# Designing a minibinder against a Lysobacter STAS/SEC14 domain protein

The surface this binder covers, on a STAS/SEC14 domain-containing protein from Lysobacter, is made of helices, loops and the strands between them. It is largely hydrophobic, with scattered charges. The 83-residue minibinder lays its first helix along it, with two more helices alongside. All structures and binding outcomes here come from computation, not experiment.

Target sequence: MVIEILQVAPHVAAFHFTGQLTGEDYDTCIGAVETKLSLNPRIGIFTDLTGLTGMSAEAMAKDVRYGLGKLGELKRFARSAMVTEREWLARVSSFTGMLVPGIELQTFEPAERDAAMAWVSRPIAPH

Starting binder: KKKKKDDDDDDDDDDDEEEESLKEVRVEAYRFIQRNPPFIKSEDDLEEVVKVAREAAPEPYAKLFIKELYDAFGFKDDDKLLQ

Modelled complex:
């Protein structure tokens, strides 16, 4: 299930994922993100994963297809805030910082959700 | 100061663009890895993802994306990368 968070800055697309994420849930997210991109040269993405228990193969595939389809345009996604429990990221055997000028990626613990929203909502410098 | 040993390239726009695209692939792999660790328990969970990546991006970008995922989750089956 996906819930779009509507009371956000004009340049922010914000979502809360819970339960099983479906391909249709991801289509809803893509539509909202594309709307924000149509109105803003650069956007922030806020994603709260607290309560997410599953992701279908279709949803994963759509995520990959959309993201790789944006190669060459990723600087339009200026900030990404992800709210998730840090513990589950510890299962990853390798975790490399990414350095792309103009793109900021941060993860936040559930207790930091308000800080995550404030951070992603800050004005985005023109590039 | 850093030395450039092998470059007399005065026109390196293609190199810069290629380097940026490779960094963007790694950014996308990193984003996928951040969202999905609890749901990726074996290579089989990546099977559709691998297929889609090959359709969604030209080489070498699809292969790099798949390799980053395999490295991050600790999968070492090169046969799956060839499918």
């Amino acid at each position: 299930m996906v819930i779009e968070i509507l009371q956000v800055a004009p340049h922010v697309a914000a979502f809360h994922f819970t339960g099983q994420l479906t391909g249709e849930d991801y289509d809803t997210c893509i539509g909202a993100v594309e709307t924000k991109l149509s109105l803003n040269p650069r956007i922030g993405i806020f994603t709260d994963l607290t309560g997410l228990t599953g992701m279908s193969a279709e949803a994963m595939a759509k995520d990959v297809r959309y993201g790789l389809g944006k190669l060459g345009e990723l600087k339009r996604f200026a900030r990404s805030a992800m709210v998730t429990e840090r513990e589950w990221l510890a299962r990853v055997s390798s975790f490399t910082g990414m350095l792309v000028p103009g793109i900021e990626l941060q993860t936040f613990e559930p207790a930091e959700r308000d800080a995550a929203m404030a951070w992603v909502s800050r004005p985005i410098a023109p590039h | 100061k850093k030395k450039k040993k092998d470059d007399d390239d005065d026109d390196d726009d293609d190199d810069d663009e290629e380097e940026e695209s490779l960094k963007e692939v790694r950014v996308e792999a990193y984003r996928f890895i951040q969202r999905n660790p609890p749901f990726i328990k074996s290579e089989d969970d990546l099977e559709e993802v691998v297929k889609v990546a090959r359709e969604a991006a030209p080489e070498p970008y699809a292969k790099l994306f798949i390799k980053e995922l395999y490295d991050a989750f600790g999968f070492k089956d090169d046969d799956k990368l060839l499918q």

Every mutation is in the binder, and each variant is built on and compared with the running best, initially the starting design.

1. What happens with lysine in place of Glu28, valine in place of Ile33 and lysine in place of Arg35, all in the first helix? Result: computed binding holds about level, and the mutations are not kept. Lys35 stays positive and preserves the salt bridge to target Asp63. Val33 trades the target's Phe95 for its Arg91, while Lys28 loses target Leu74.

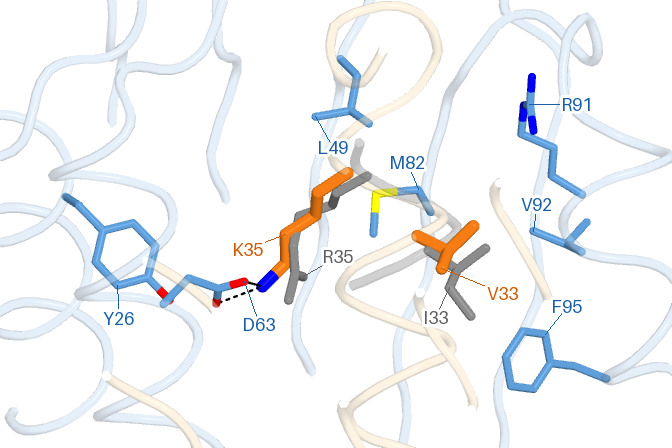
Lysine in place of Arg35 and valine in place of Ile33, near target Asp63, Arg91 and Val92, with old side chains gray, new ones orange and target residues blue. Here and below, any dashes link polar atoms that lie close in one sampled model; a bond that most other predictions lack is treated as absent in the text.

2. How about lysine in place of Tyr30, leucine in place of Ala53 and valine in place of Ala57? Result: computed binding goes down, so the starting design stays. Lys30 keeps target Phe95 but exchanges Leu105 for Leu99. Leu53, in the second helix, presses against target Val64, and its neighbor Ala56 loses target Leu68. Either crowding or a charge among greasy residues could be responsible.

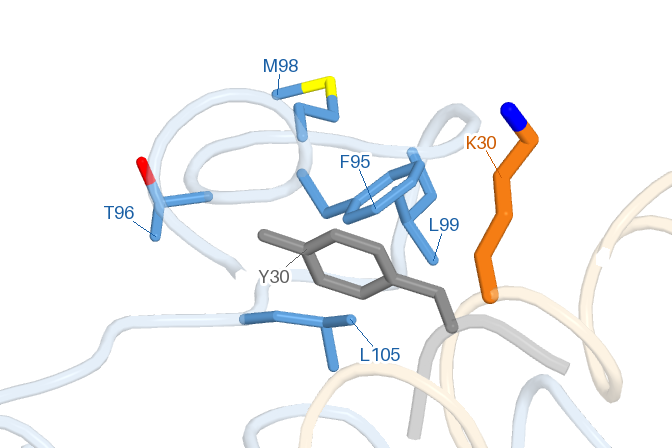
Lysine in place of Tyr30, with target Phe95, Leu99 and Leu105.

3. What does alanine in place of Asn36 do? Result: computed binding goes up, making this the running best. Asn36, in the first helix, lay against target Met55, whereas the alanine has no consistent partner. Nearby, binder Ile33 gains a backbone hydrogen bond to target Trp88. A polar amide may have suited the methionine poorly, and its removal may let the helix settle.

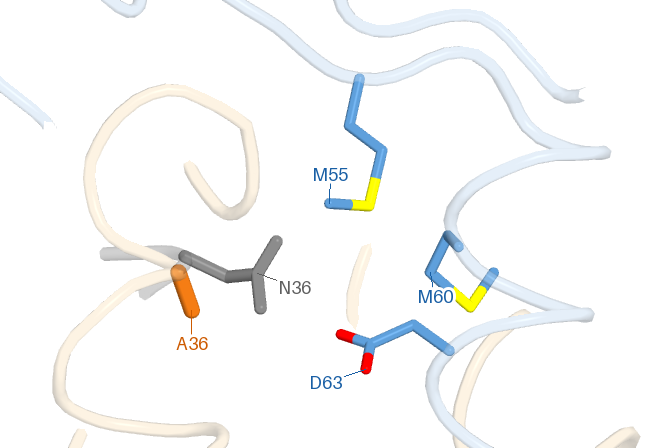
Alanine in place of Asn36, with target Met55, Met60 and Asp63.

4. Does glutamine in place of Glu24 matter? Result: down goes computed binding, and the glutamate stays. Early in the first helix, Glu24 hydrogen-bonds to the backbone of target Gly72. Glutamine touches target Leu71 and Leu74 but loses that bond, plausibly because a neutral amide is a weaker acceptor than a carboxylate.

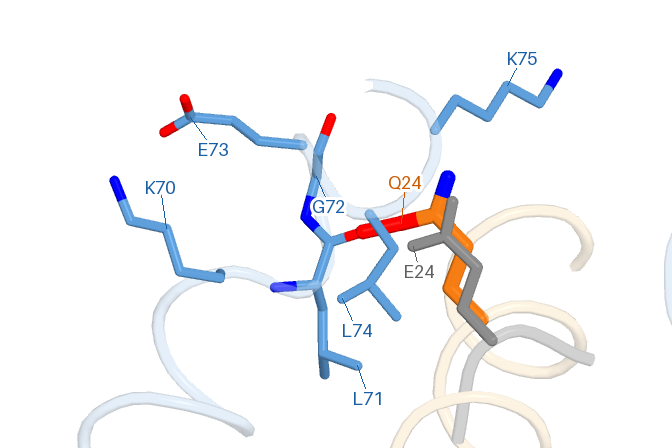
Glutamine in place of Glu24, with target Leu71, Gly72 and Leu74.

5. What about methionine in place of Gln34? Result: computed binding is essentially unchanged, and the mutation is set aside. Methionine keeps the target's strand residues Met82 and Thr107 and adds Leu89. The loss of binder Ile33's hydrogen bond to target Trp88 may offset that hydrophobic gain.

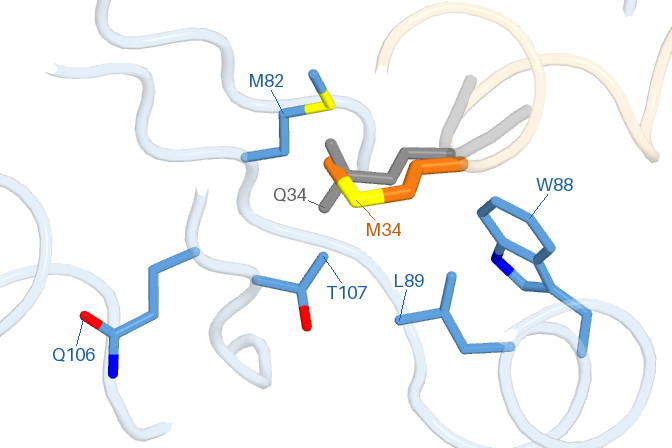
Methionine in place of Gln34, with target Met82, Leu89 and Thr107.

6. And methionine in place of Gln34, together with alanine in place of Pro37 and serine in place of Ala56? Result: computed binding goes up, and all three enter the running best. Met34's backbone now hydrogen-bonds to target Trp88, Ala37 meets Leu89 instead of that tryptophan, and Ser56 keeps target Leu68 but leaves Arg65. Removing the rigid proline may help the first helix's end adjust. Methionine alone was neutral, so the gain probably needs at least one companion mutation.

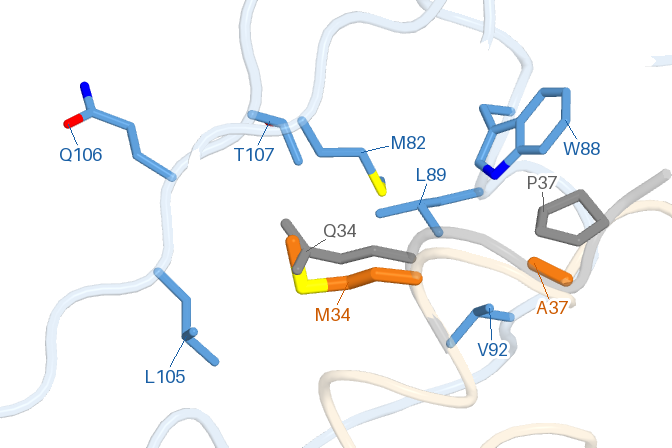
Methionine in place of Gln34 and alanine in place of Pro37, with target Met82, Trp88 and Leu89.

7. What follows from valine in place of Ile33 alone? Result: computed binding hardly moves, so isoleucine remains. Both branched side chains touch target Val92, suggesting that the extra carbon contributes little here.

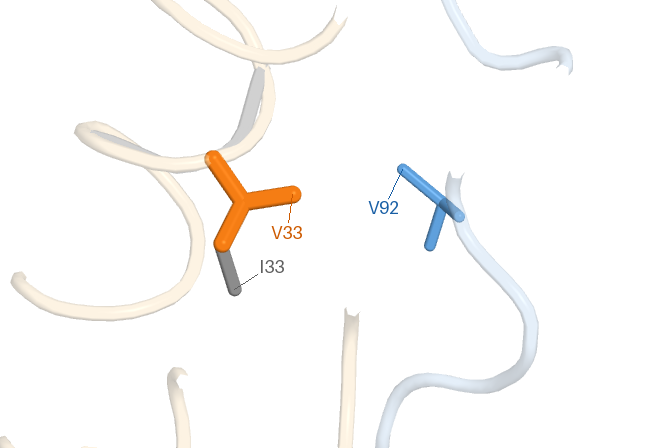
Valine in place of Ile33, with target Val92.

8. What comes of methionine in place of Ala37, tyrosine in place of Phe39 and tyrosine in place of Val52? Result: computed binding goes down, and none is kept. Tyr39 gains a hydrogen bond to the backbone of target Leu52 but loses Trp88, which Met37 now touches instead of Leu89. Binder Tyr52 loses target Arg65. All three side chains grow, so crowding may outweigh the new bond.

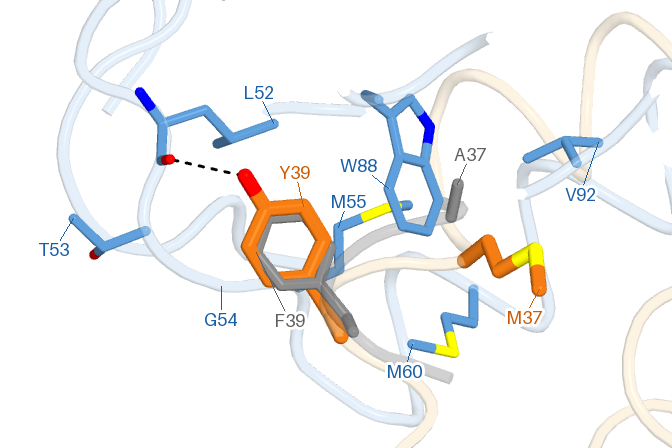
Tyrosine in place of Phe39 and methionine in place of Ala37, with target Leu52, Met55 and Trp88.

9. How does the design respond to leucine in place of Pro38, phenylalanine in place of Tyr61 and alanine in place of Phe65? Result: computed binding goes down sharply, and the variant is dropped. No reliable bound arrangement emerges. Previously, Pro38 touched target Trp88, while the third helix's Tyr61 met target Leu71 and Phe65 covered Val64 and Leu68. Removing Phe65's ring could leave a hydrophobic gap, though the cause is not isolated.

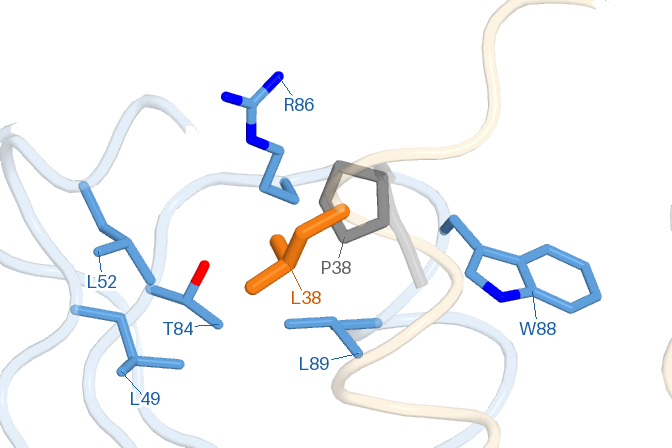
Leucine in place of Pro38, with target Arg86, Trp88 and Leu89.

10. What about lysine in place of Val27, leucine in place of Arg35 and isoleucine in place of Pro38? Result: computed binding goes down steeply, leaving the running best as it is. The binder cannot be placed with confidence. The mutations put a charge where valine met target Leu74 and Val100, remove the salt bridge to Asp63, and replace the proline beside Trp88. Any could contribute.

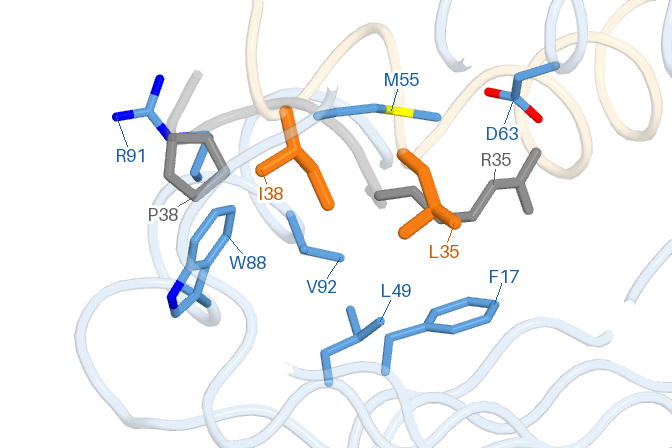
Leucine in place of Arg35 and isoleucine in place of Pro38, with target Asp63 and Trp88.

11. What happens with leucine in place of Ser21, glutamine in place of Asp45 and leucine in place of Glu68, one in each helix? Result: computed binding goes up, and this becomes the running best. Leu21 rests against target Leu71, which serine only grazed. Binder Leu68 reaches target Phe95, where glutamate had no regular partner, and Gln45 makes no lasting contact. Wider hydrophobic coverage is a likely explanation, although no mutation is tested alone.

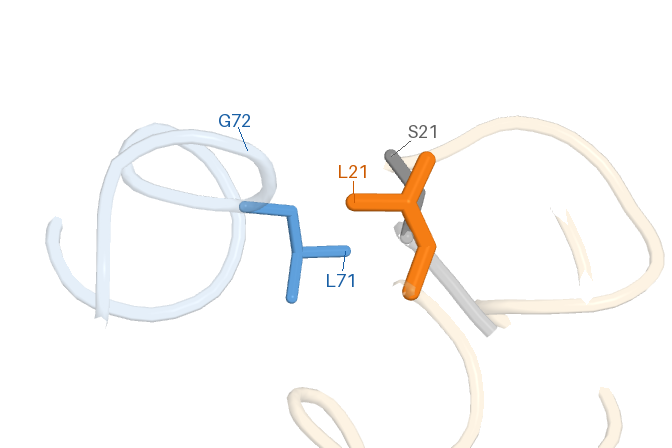
Leucine in place of Ser21, with target Leu71 and Gly72.

12. Do glutamate in place of Leu21, leucine in place of Ile33 and isoleucine in place of Val49 alter things? Result: computed binding stays about the same, and the running best stands. Glu21 shifts from target Leu71 to Gly72, Leu33 keeps Leu89 and Phe95 but not Trp88, and Ile49 still meets Met60. This suggests that leucine is not essential at binder position 21.

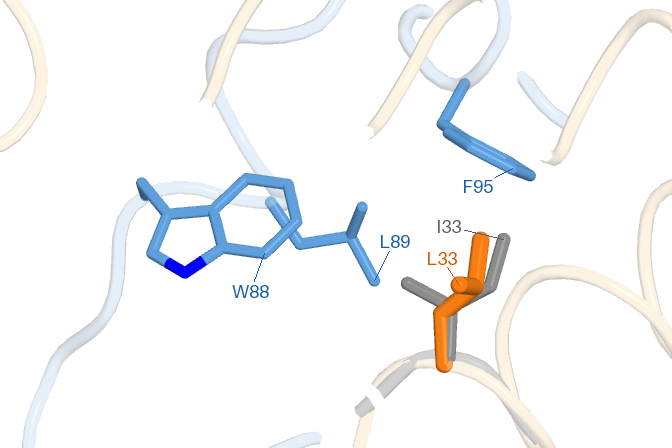
Leucine in place of Ile33, with target Trp88, Leu89 and Phe95.

13. What of leucine in place of Val25, valine in place of Tyr61 and tryptophan in place of Phe75? Result: computed binding goes down, so these are discarded. Leu25 keeps target Leu71, but the short Val61 scarcely reaches it. Trp75 gives up target Val92 and only brushes Arg91. Looser contact from the third helix may explain the decline.

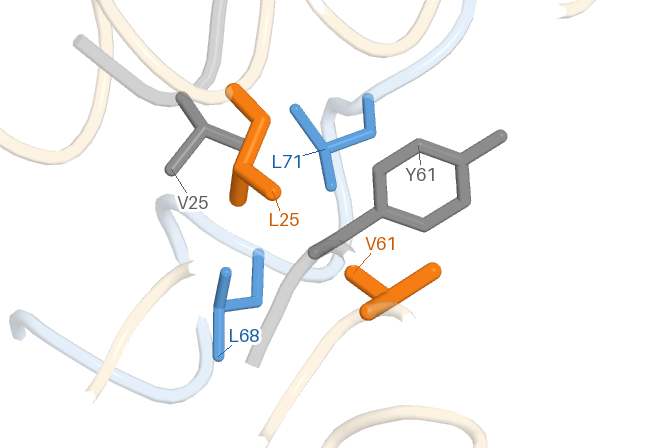
Leucine in place of Val25 and valine in place of Tyr61, with target Leu68 and Leu71.

14. How does valine in place of Ile33 fare on the present running best? Result: computed binding shows little change, and isoleucine is retained. Here Ile33 touches target Trp88, Leu89 and Phe95, while valine only skims Leu89. The contacts do not explain why this costs so little.

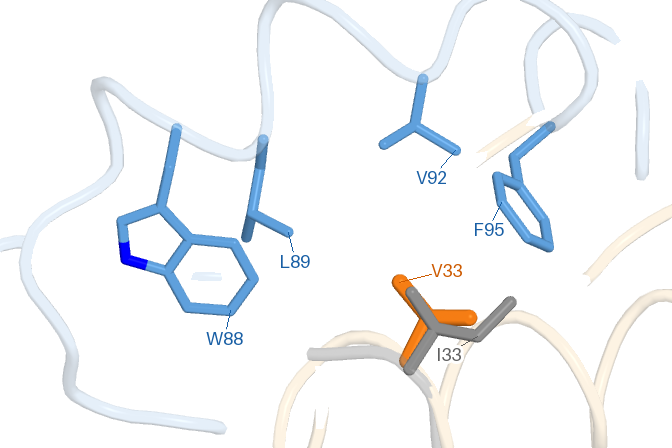
Valine in place of Ile33, with target Trp88, Leu89 and Phe95.

15. What do tyrosine in place of Arg26, lysine in place of Tyr30 and valine in place of Phe75 bring? Result: computed binding remains roughly level, and nothing is carried forward. Lys30 keeps only target Leu105 from tyrosine's broad hydrophobic patch, and Val75 loses Val92. Tyr26 forfeits arginine's hydrogen bond to the backbone of target Ser94 but adds Phe95, so its ring may compensate.

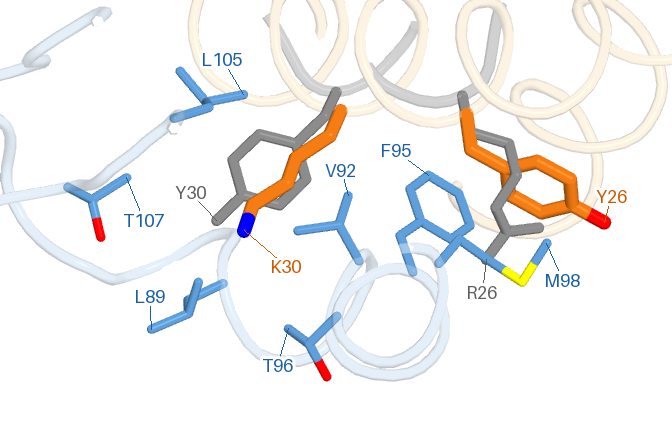
Lysine in place of Tyr30 and tyrosine in place of Arg26, with target Phe95, Met98 and Leu105.

16. Does glutamine in place of Asp71 make a difference? Result: computed binding is about even, so aspartate stays. This third-helix residue only grazes target Ser94, and glutamine finds no stable partner, as expected of a peripheral position.

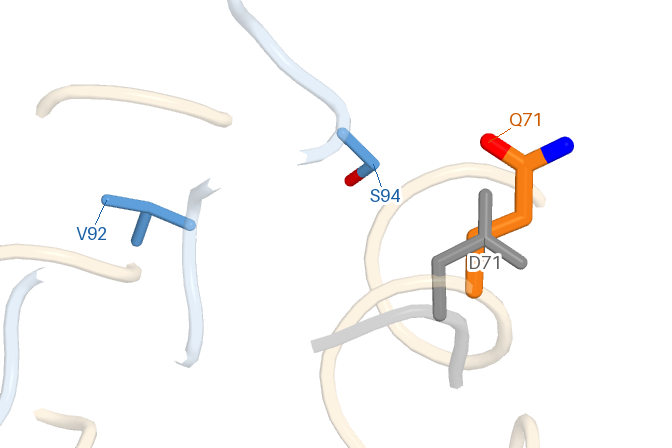
Glutamine in place of Asp71, with target Val92 and Ser94.

17. What about tryptophan in place of Tyr61? Result: computed binding goes down, and tyrosine is kept. Both rings touch target Leu71, so local contacts offer no clear explanation. Binder Tyr30 loses target Met82 while other first-helix residues gain partners, hinting that the larger ring shifts the binder.

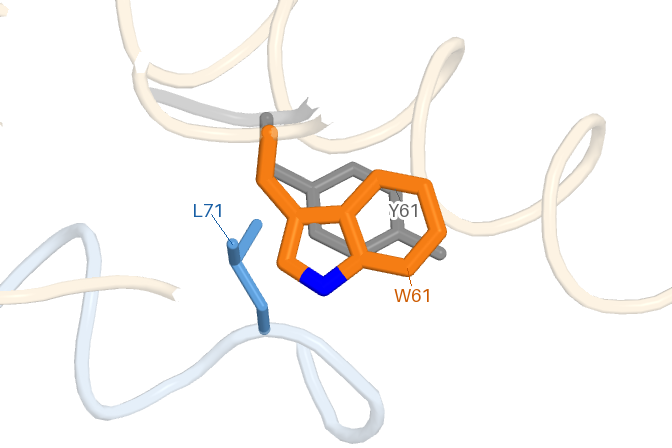
Tryptophan in place of Tyr61, with target Leu71.

18. What happens with aspartate in place of Ala29, aspartate in place of Phe32 and tryptophan in place of Phe75? Result: computed binding goes down by a wide margin, and the variant is not kept. No dependable complex is predicted. Ala29 faced target Phe95, Phe32 lay across Met60, Asp63 and Val64, and Phe75 touched Val92. Burying negative charges there, one beside target Asp63, is probably costly, though the tryptophan may also contribute.

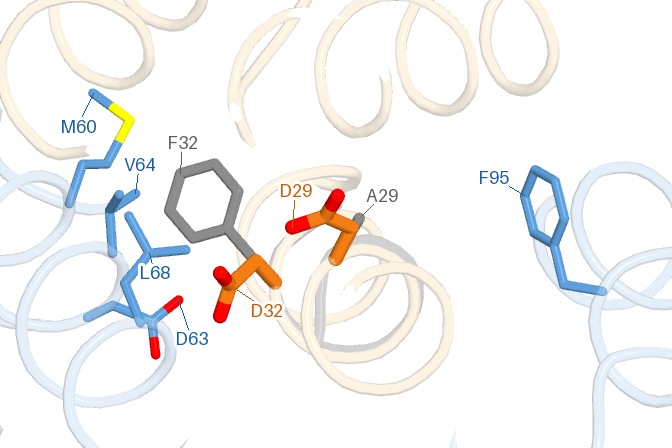
Aspartate in place of both Phe32 and Ala29, with target Met60, Asp63, Val64 and Phe95.

The overall best is variant 11, with a confidently modelled interface and computed binding far above the start. It carries Leu21, Met34, Ala36, Ala37, Gln45, Ser56 and Leu68.

Final binder: KKKKKDDDDDDDDDDDEEEELLKEVRVEAYRFIMRAAPFIKSEDQLEEVVKVARESAPEPYAKLFIKLLYDAFGFKDDDKLLQ

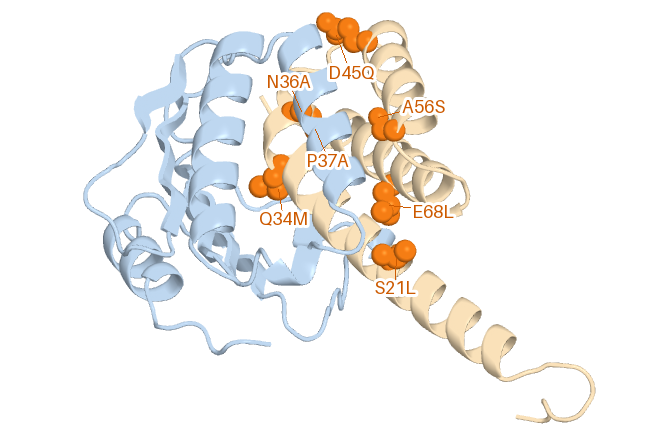
The whole final complex, with the target pale blue, the binder pale orange and side chains that differ from the start as orange spheres.

## What this target wants

The predictions favor a first helix with a hydrophobic face: binder Phe32 over target Met60 and Val64, Phe39 along the target loop from Leu52 to Met55, and Ala29, Tyr30, Ile33 and Met34 around target Met82, Trp88, Leu89 and Phe95. Binder position 33 tolerates valine or leucine, while the favored designs have small alanines at 36 and 37.

They also favor an acidic residue at binder position 24 for the backbone of target Gly72, and a positive one at 35 for target Asp63. From the third helix, Tyr61, Phe65 and Leu68 cover the target's Leu71, Val64 and Phe95, respectively.

The predictions disfavor glutamine at binder position 24 and tryptophan at 61. With less certainty, because these mutations came in groups, they argue against charges at 27, 29 or 32, shrinking Phe65, replacing Pro38 and removing the positive charge at 35.